Cupin Binder Workshop: Reading Single Edits at an Interface

The target is a cupin from Bacteria, possibly one domain of a longer protein.

Target sequence: MKKISVLALGETVFTKLDSRTFLPAMEGVGAAPVVGDFTKGAHGTLIRLDAGVRLPLHHYTAPLTGIVISGAVAHPVPGNAKTNDTLGPGDVFSFAKDEPHETNNMSDDEPALFFIFQDSPWVFELD

Starting binder, the first baseline: MYVVIDRVKIKLEDGTVTVYLVRDEDGTYAVLFTFNGGDTAMRVGRMSEEKARREFRYAVSQLQA

Predicted structure:
Amino acid sequence: MKKISVLALGETVFTKLDSRTFLPAMEGVGAAPVVGDFTKGAHGTLIRLDAGVRLPLHHYTAPLTGIVISGAVAHPVPGNAKTNDTLGPGDVFSFAKDEPHETNNMSDDEPALFFIFQDSPWVFELD
Amino acid sequence: MYVVIDRVKIKLEDGTVTVYLVRDEDGTYAVLFTFNGGDTAMRVGRMSEEKARREFRYAVSQLQA
């Protein structure tokens, strides 16, 4: 049976990555809550992209900050060549509310994993 | 405001996820996820009907597997 493991603030709880259920937000895109509830408000969430995944132009309805944990990901913003760079572990990215961008796993062989933070529910909208 | 077209409730080890297929007021479609009967949702939206139905079926299938 699958489970959703969310850390409660103020409690000492450790969980292993391999025990997490990634919710199937979209084909090729898994979302695993870490802290908070991304259906309700502020949250920290792991996002996993299957190998080779390309997400079409989209935006989030609230500002989003993220950091790459493993793999290689790019978030091109149309008309902004500085955003074409591939990001690796430790690299940080952020999006303003409603900023259109793509999201691409730049590896055809390995999943990409990154952690995101928002102070609002996770709302992903295609452009 | 949205109209619910379909929903599936899925029991997990530590709670319940309900997946919704909806049509929003602007005529676009979305897939929503709520936990434990909550009235707020994670959303993947502004999809065509065809894409939203595919994503809805995909999500339900993956959660039930």

Structures and outcomes alike are computed: the direction of each binding change is a prediction that no measurement has confirmed.

Round 1. Binder Tyr58 lies on the helix, against target Pro24, Met26 and Glu27. Can a long, positively charged side chain take over from the aromatic ring? The edit is Y58K.
Result: Y58K is a far poorer predicted binder, and the baseline stays. Lys58 forms a salt bridge with target Glu27 but no longer packs against Pro24 or Met26. The likely reason is that one charge pair does not repay the loss of a large aromatic surface.

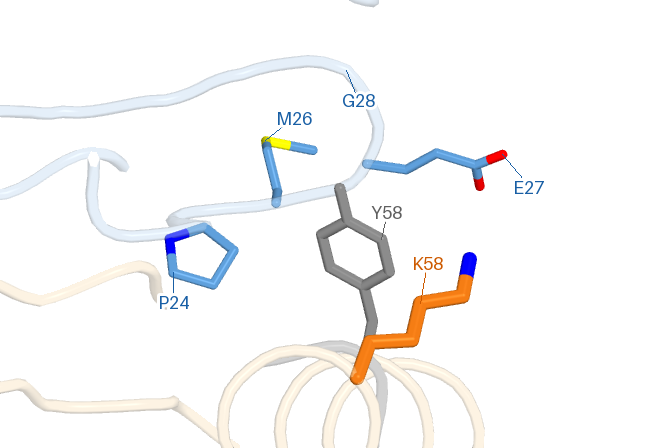
Y58K in close-up, with the old side chain gray, the new one orange and target residues Pro24, Met26, Glu27 and Gly28 blue. Each close-up shows one of several predicted models, with close polar atoms joined by dashes; the description keeps to bonds found in a majority of the models.

Round 2. Near the end of the helix, binder Leu63 touches target Pro24. Does a much larger aromatic side chain make more of this spot? The edit is L63W.
Result: the prediction puts L63W level with the baseline, which is kept. Trp63 reaches Lys2, Ile4 and Leu23 as well as Pro24, and its side chain hydrogen-bonds to the backbone of Pro24. Meanwhile Tyr58 loses its contact with Pro24, which may offset part of the gain.

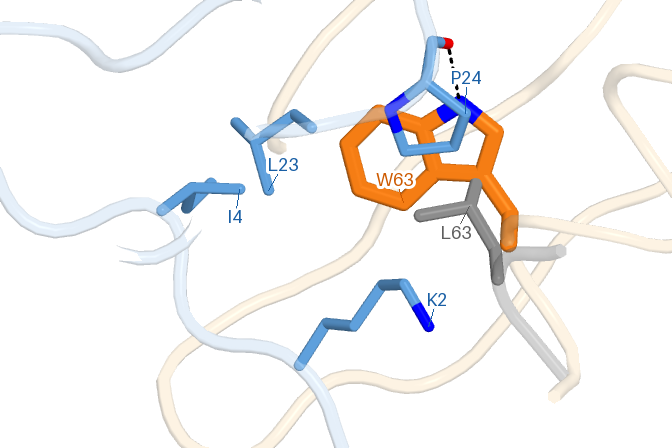
L63W in close-up, with target residues Lys2, Ile4, Leu23 and Pro24.

Round 3. Binder Thr40 sits in a loop, its side chain hydrogen-bonded to the backbone of target Thr39 and resting on Lys40. What happens if this small polar residue becomes a large aromatic one? The edit is T40Y.
Result: no real difference is predicted, so the baseline remains. Tyr40 only grazes target Phe38, and neighboring Ala41 loses its backbone pairing with Thr39. Binder Val17 and Phe33 pick up contacts with Leu23, perhaps making up for the losses.

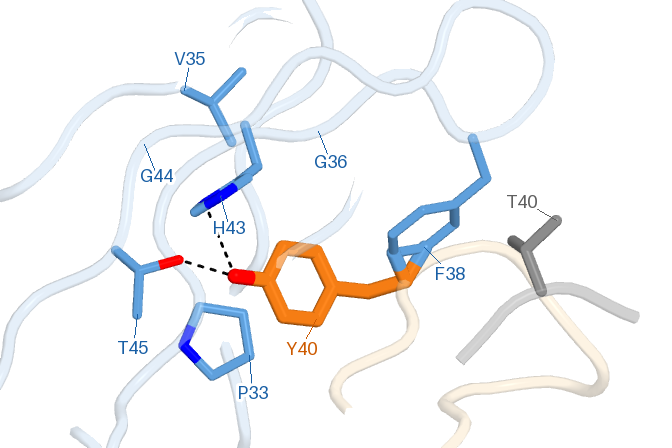
T40Y in close-up, the old binder laid onto the new pose, with target residues Pro33, Val35, Gly36, Phe38, His43, Gly44 and Thr45.

Round 4. On strand 4, binder Arg43 pairs through its backbone with target Trp122 and Phe124 and lies against Val123. Is an aromatic side chain a good substitute here? The edit is R43Y.
Result: R43Y comes out behind in the prediction, and the baseline stands. Tyr43 keeps every one of those contacts. Some are lost elsewhere, including those of binder Phe35 with Phe38 and Thr39, but the contacts do not show why the edit would cause this.

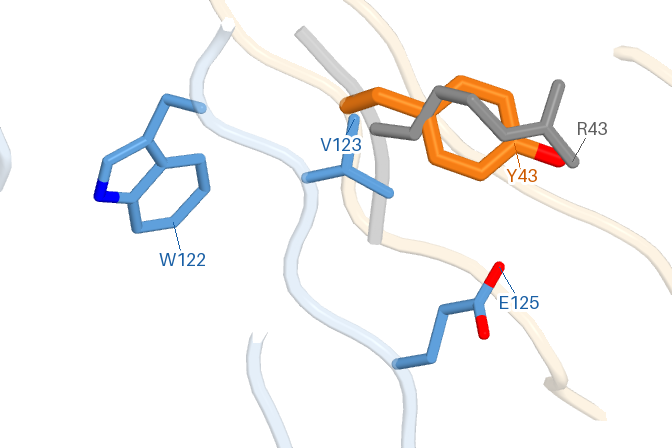
R43Y in close-up, with target residues Trp122, Val123 and Glu125.

Round 5. Binder Asp14, in a loop, touches target Lys3 and Ile4, and its side chain hydrogen-bonds to the backbone of Ile4. Can a longer, uncharged amide do the same job? The edit is D14Q.
Result: the modelled interaction gets weaker, so the baseline is unchanged. Gln14 still touches Lys3 but loses both the contact and the hydrogen bond with Ile4. The extra length may suit this spot poorly.

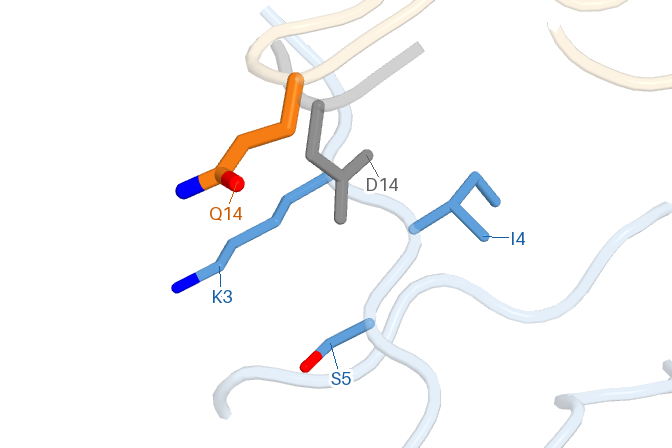
D14Q in close-up, with target residues Lys3, Ile4 and Ser5.

Round 6. Binder Ala41, in the loop before strand 4, pairs backbone to backbone with target Thr39. Is there a benefit in a bulkier nonpolar side chain? The edit is A41L.
Result: A41L ties with the baseline, which is retained. Leu41 packs against target Pro33 and Phe38 but gives up the backbone pairing. Binder Phe35 loses its contacts with Leu23, Pro33 and Phe38, so the new nonpolar contact may largely replace an old one.

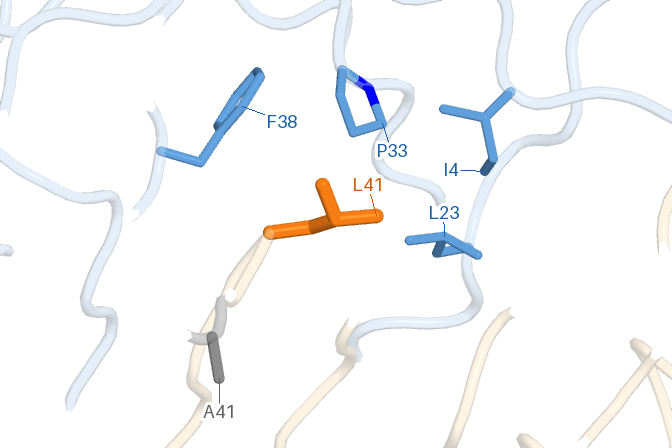
A41L in close-up, the old binder laid onto the new pose, with target residues Ile4, Leu23, Pro33 and Phe38.

Round 7. Back to binder Asp14, which touches target Lys3 and Ile4 and hydrogen-bonds to the backbone of Ile4. What if the charge goes but the length stays? The edit is D14N.
Result: D14N is a better predicted binder and becomes the new baseline. Asn14 keeps the hydrogen bond to Ile4 and the contact with Lys3. That fits the idea that a short side chain suits this spot, but the contacts do not explain why Asn should beat Asp, especially beside a lysine.

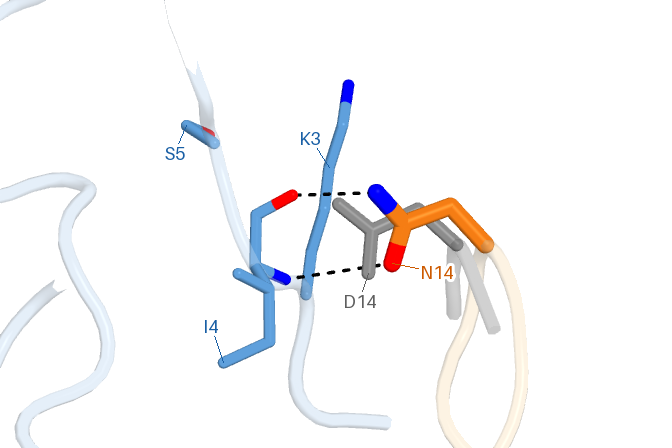
D14N in close-up, with target residues Lys3, Ile4 and Ser5.

Round 8. Binder Lys11, on strand 1, makes only slight contact with target Met1. Does it matter which positively charged residue sits here? The edit is K11R.
Result: the two are about equal in the prediction, and the D14N baseline carries on. Arg11 makes the same slight contact with Met1. Like charge at the edge of the interface probably changes little.

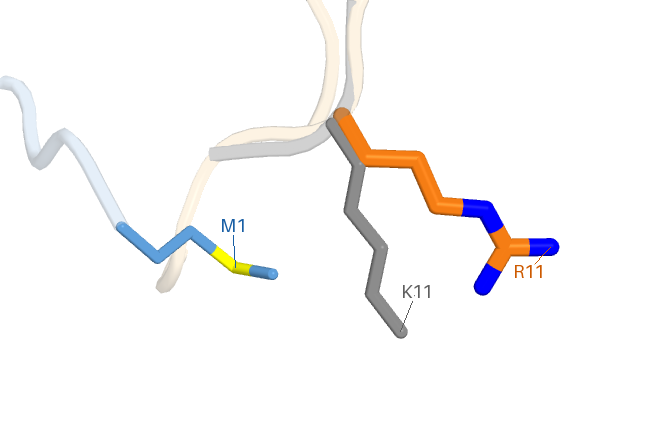
K11R in close-up, with target residue Met1.

Round 9. Binder Ala41 still pairs through its backbone with target Thr39. Is a small hydroxyl group welcome here? The edit is A41S.
Result: A41S is a poorer predicted binder, and the baseline holds. Ser41 lies only loosely near Phe38 and Thr39, without the backbone pairing. A polar group may be less at home here than a nonpolar one.

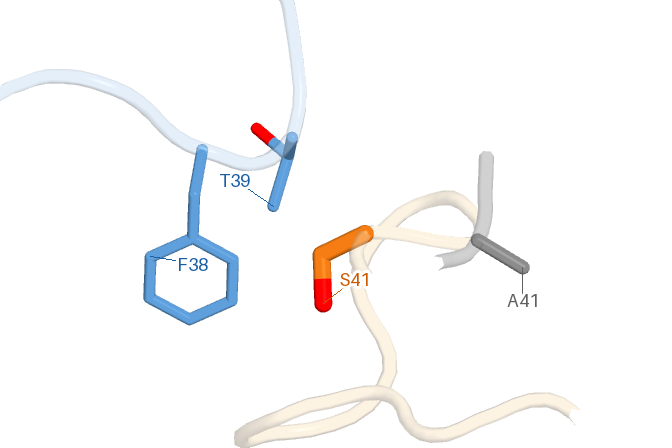
A41S in close-up, with target residues Phe38 and Thr39.

Round 10. Binder Arg46, in the loop after strand 4, lies against target Glu125 and Leu126. How much does its side chain contribute? The edit is R46G, which removes it.
Result: the prediction goes against R46G, leaving the baseline in place. Gly46 makes a backbone hydrogen bond to Glu125, and binder Phe35 and Met42 gain contacts. Even so, losing a positive side chain beside a glutamate is a plausible cost.

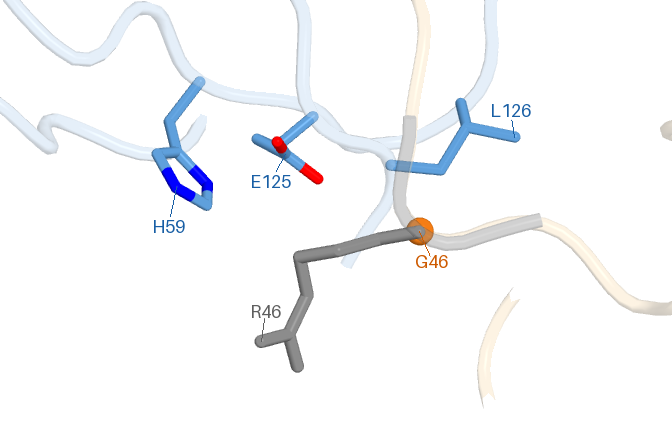
R46G in close-up, with target residues His59, Glu125 and Leu126.

Round 11. Binder Val17, on strand 2, just reaches target Leu23. Can so marginal a side chain be trimmed? The edit is V17A.
Result: V17A falls behind in the prediction, and the baseline is kept. Ala17 has no steady contact with the target, and the backbone hydrogen bonds from binder Gln62 and Ala65 to Lys2 disappear. The smaller side chain probably offers too little nonpolar surface.

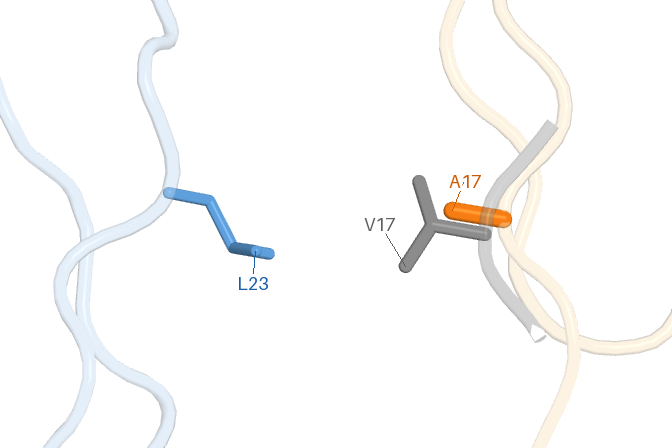
V17A in close-up, with target residue Leu23.

Round 12. Binder Phe35, on strand 3, packs among target Leu23, Pro33, Phe38 and Thr39. Does this pocket accept a ring that carries a hydroxyl? The edit is F35Y.
Result: a weaker modelled interaction, so the baseline does not change. Tyr35 now touches only Ile4 and leaves all four earlier partners. The added polar group may sit badly in mostly nonpolar surroundings.

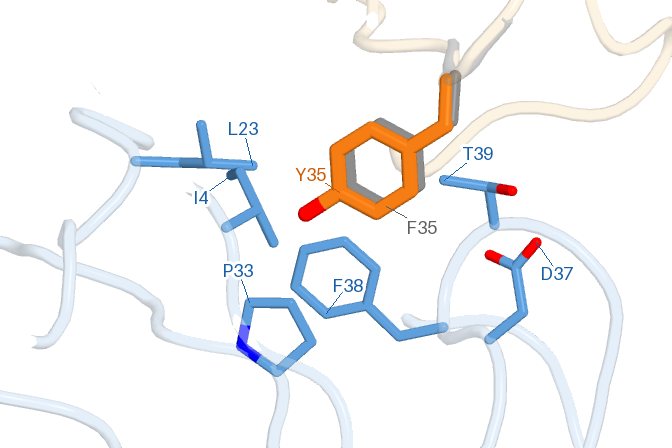
F35Y in close-up, with target residues Ile4, Leu23, Pro33, Asp37, Phe38 and Thr39.

Round 13. Binder Glu55, on the helix, touches target Met26, and its side chain hydrogen-bonds to the backbone of Glu27. Would a positive charge suit this acidic neighbor better? The edit is E55R.
Result: E55R is a far poorer predicted binder, and the baseline stays. Arg55 keeps Met26 and gains a salt bridge with Glu27, but binder Lys51 loses Leu126 and Ala41 loses its pairing with Thr39. The larger side chain may disturb its surroundings more than the charge pair helps.

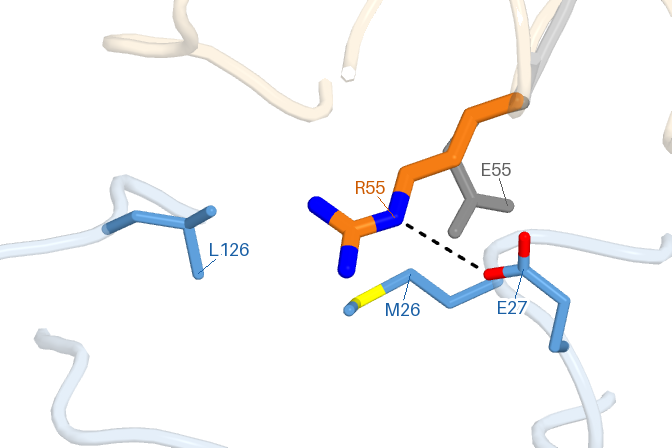
E55R in close-up, with target residues Met26, Glu27 and Leu126.

Round 14. The same Glu55, with the same contacts to target Met26 and Glu27, is changed again. What does a shorter, neutral amide do? The edit is E55N.
Result: E55N comes out ahead in the prediction and joins D14N in the new baseline. Asn55 still touches Met26, while its side chain now hydrogen-bonds to the backbone of Ala25. A compact, neutral polar group may suit this spot, avoiding both the negative charge near Glu27 and the bulk of arginine.

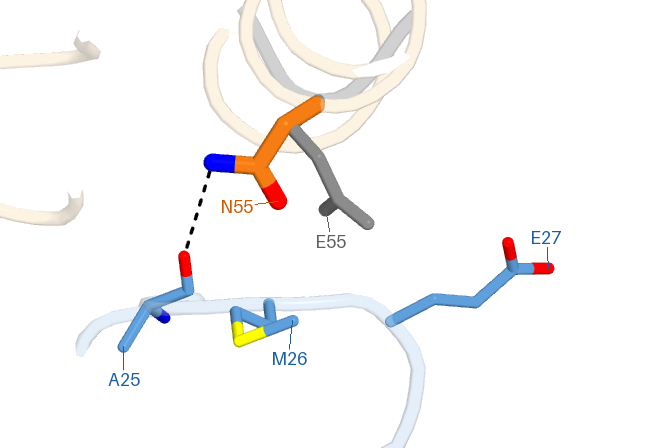
E55N in close-up, with target residues Ala25, Met26 and Glu27.

Round 15. In the new baseline, binder Ala41 only brushes target Thr39. Does serine fare differently in this changed setting? The edit is A41S once more.
Result: again the predicted binding is poorer, and the baseline remains. This time Ser41 gains the backbone pairing with Thr39, while binder Phe35 loses Ile4. A missing pairing therefore cannot be the whole explanation; the added polarity remains a possible one.

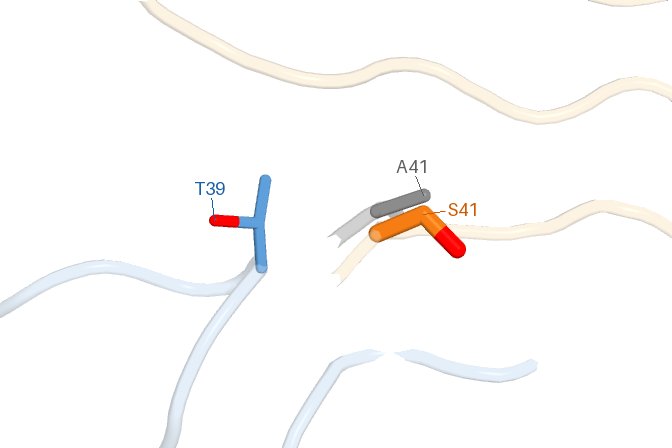
A41S in close-up, with target residue Thr39.

Round 16. Binder Phe33, on strand 3, packs against target Ala25. Will a nonpolar side chain without a ring do? The edit is F33L.
Result: F33L lands far behind in the prediction, and the baseline stands. Leu33 loses Ala25 and makes only faint contact with Pro24 and Thr39. The smaller, non-aromatic side chain probably covers too little of the surface.

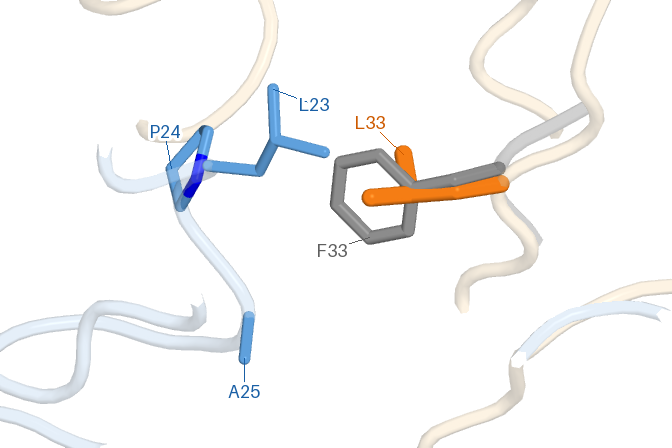
F33L in close-up, with target residues Leu23, Pro24 and Ala25.

Round 17. Binder Val44, on strand 4, touches target Ala25, Met26, Trp122 and Phe124. Is there room for a slightly larger nonpolar residue? The edit is V44I.
Result: nothing separates the two in the prediction, so the baseline is kept. Ile44 holds Met26 and Phe124 but not Ala25 or Trp122. The nonpolar character is unchanged, which may be what counts most.

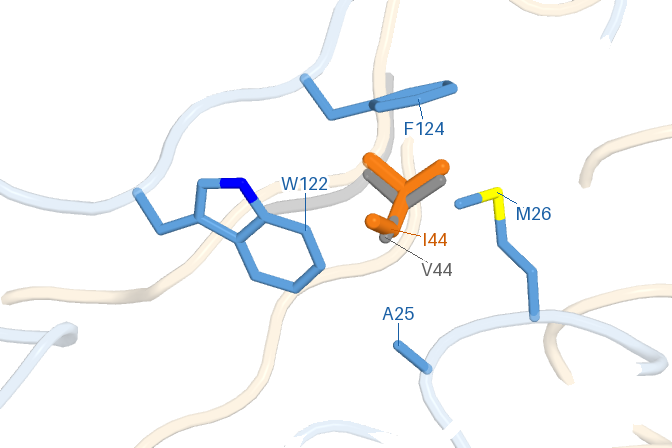
V44I in close-up, with target residues Ala25, Met26, Trp122 and Phe124.

Round 18. Binder Gly45, also on strand 4, pairs through its backbone with target Phe124 and Leu126. Can this position carry a bulky side chain? The edit is G45L.
Result: G45L is a far poorer predicted binder, and the baseline is untouched. The model does not settle on a reliable placement, so its new contacts cannot be read. Bulk where there was no side chain is a reasonable suspect.

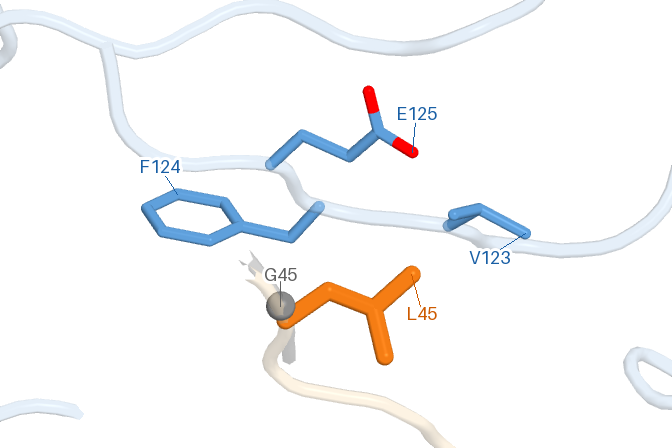
G45L in close-up, with target residues Val123, Phe124 and Glu125.

Round 19. Binder Arg43 still pairs through its backbone with target Trp122 and Phe124 and touches Val123. What if its charge is reversed? The edit is R43E.
Result: the prediction barely moves, and the baseline stays. Glu43 keeps all these contacts, though it sits near Glu125, which has the same charge. The shared backbone pairing may matter more than the side chain's charge.

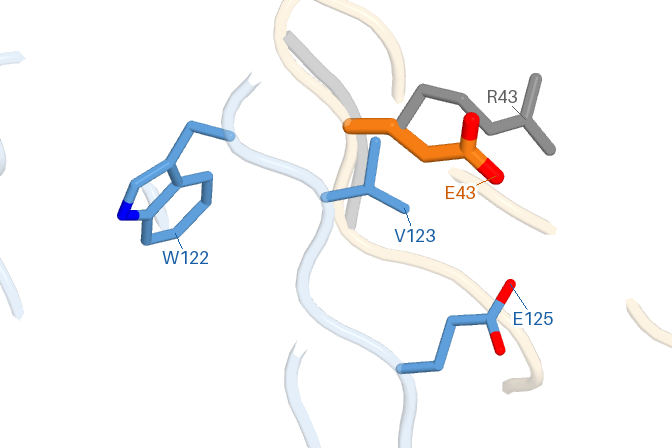
R43E in close-up, with target residues Trp122, Val123 and Glu125.

The overall best is the baseline set in round 14, D14N/E55N, a far better predicted binder than the starting design.

Final binder: MYVVIDRVKIKLENGTVTVYLVRDEDGTYAVLFTFNGGDTAMRVGRMSEEKARRNFRYAVSQLQA

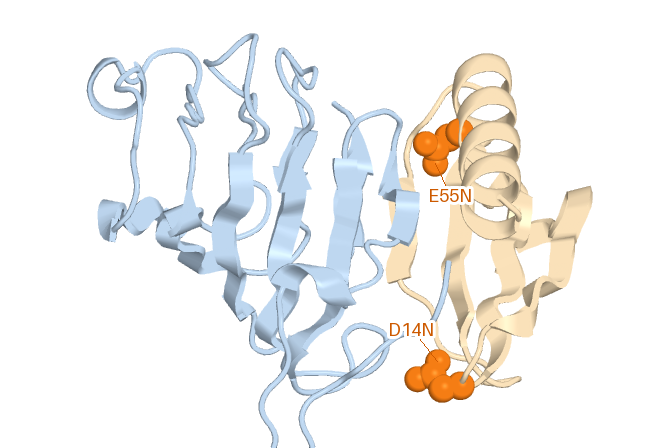
The whole final complex, target pale blue and binder pale orange, with the side chains that differ from the start as orange spheres.

What this target wants from a binder, as far as these predictions go, is a nonpolar, largely aromatic face with short polar groups at its edges. They favor keeping Tyr58 against Pro24, Met26 and Glu27, Phe33 against Ala25, and Phe35 near Ile4, Leu23 and Phe38. Val17 should stay larger than alanine. Position 14 favors a short amide: Asn beats Asp, while the longer Gln does worse. Position 55 also favors Asn over Glu, with Arg far behind.

On strand 4, the predictions favor leaving Gly45 without a side chain and keeping its backbone pairing with the target. Arg46 is worth keeping beside Glu125. Position 44 accepts Val or Ile, and position 43 accepts Arg or Glu but not Tyr, for reasons the contacts leave open. Position 41 takes Ala or Leu, but Ser does worse both times. Positions 11, 40 and 63 tolerate the single changes tried.

The main thing to avoid is giving up nonpolar packing for a salt bridge: Y58K and E55R both gain one with Glu27, and both are predicted to bind far less well.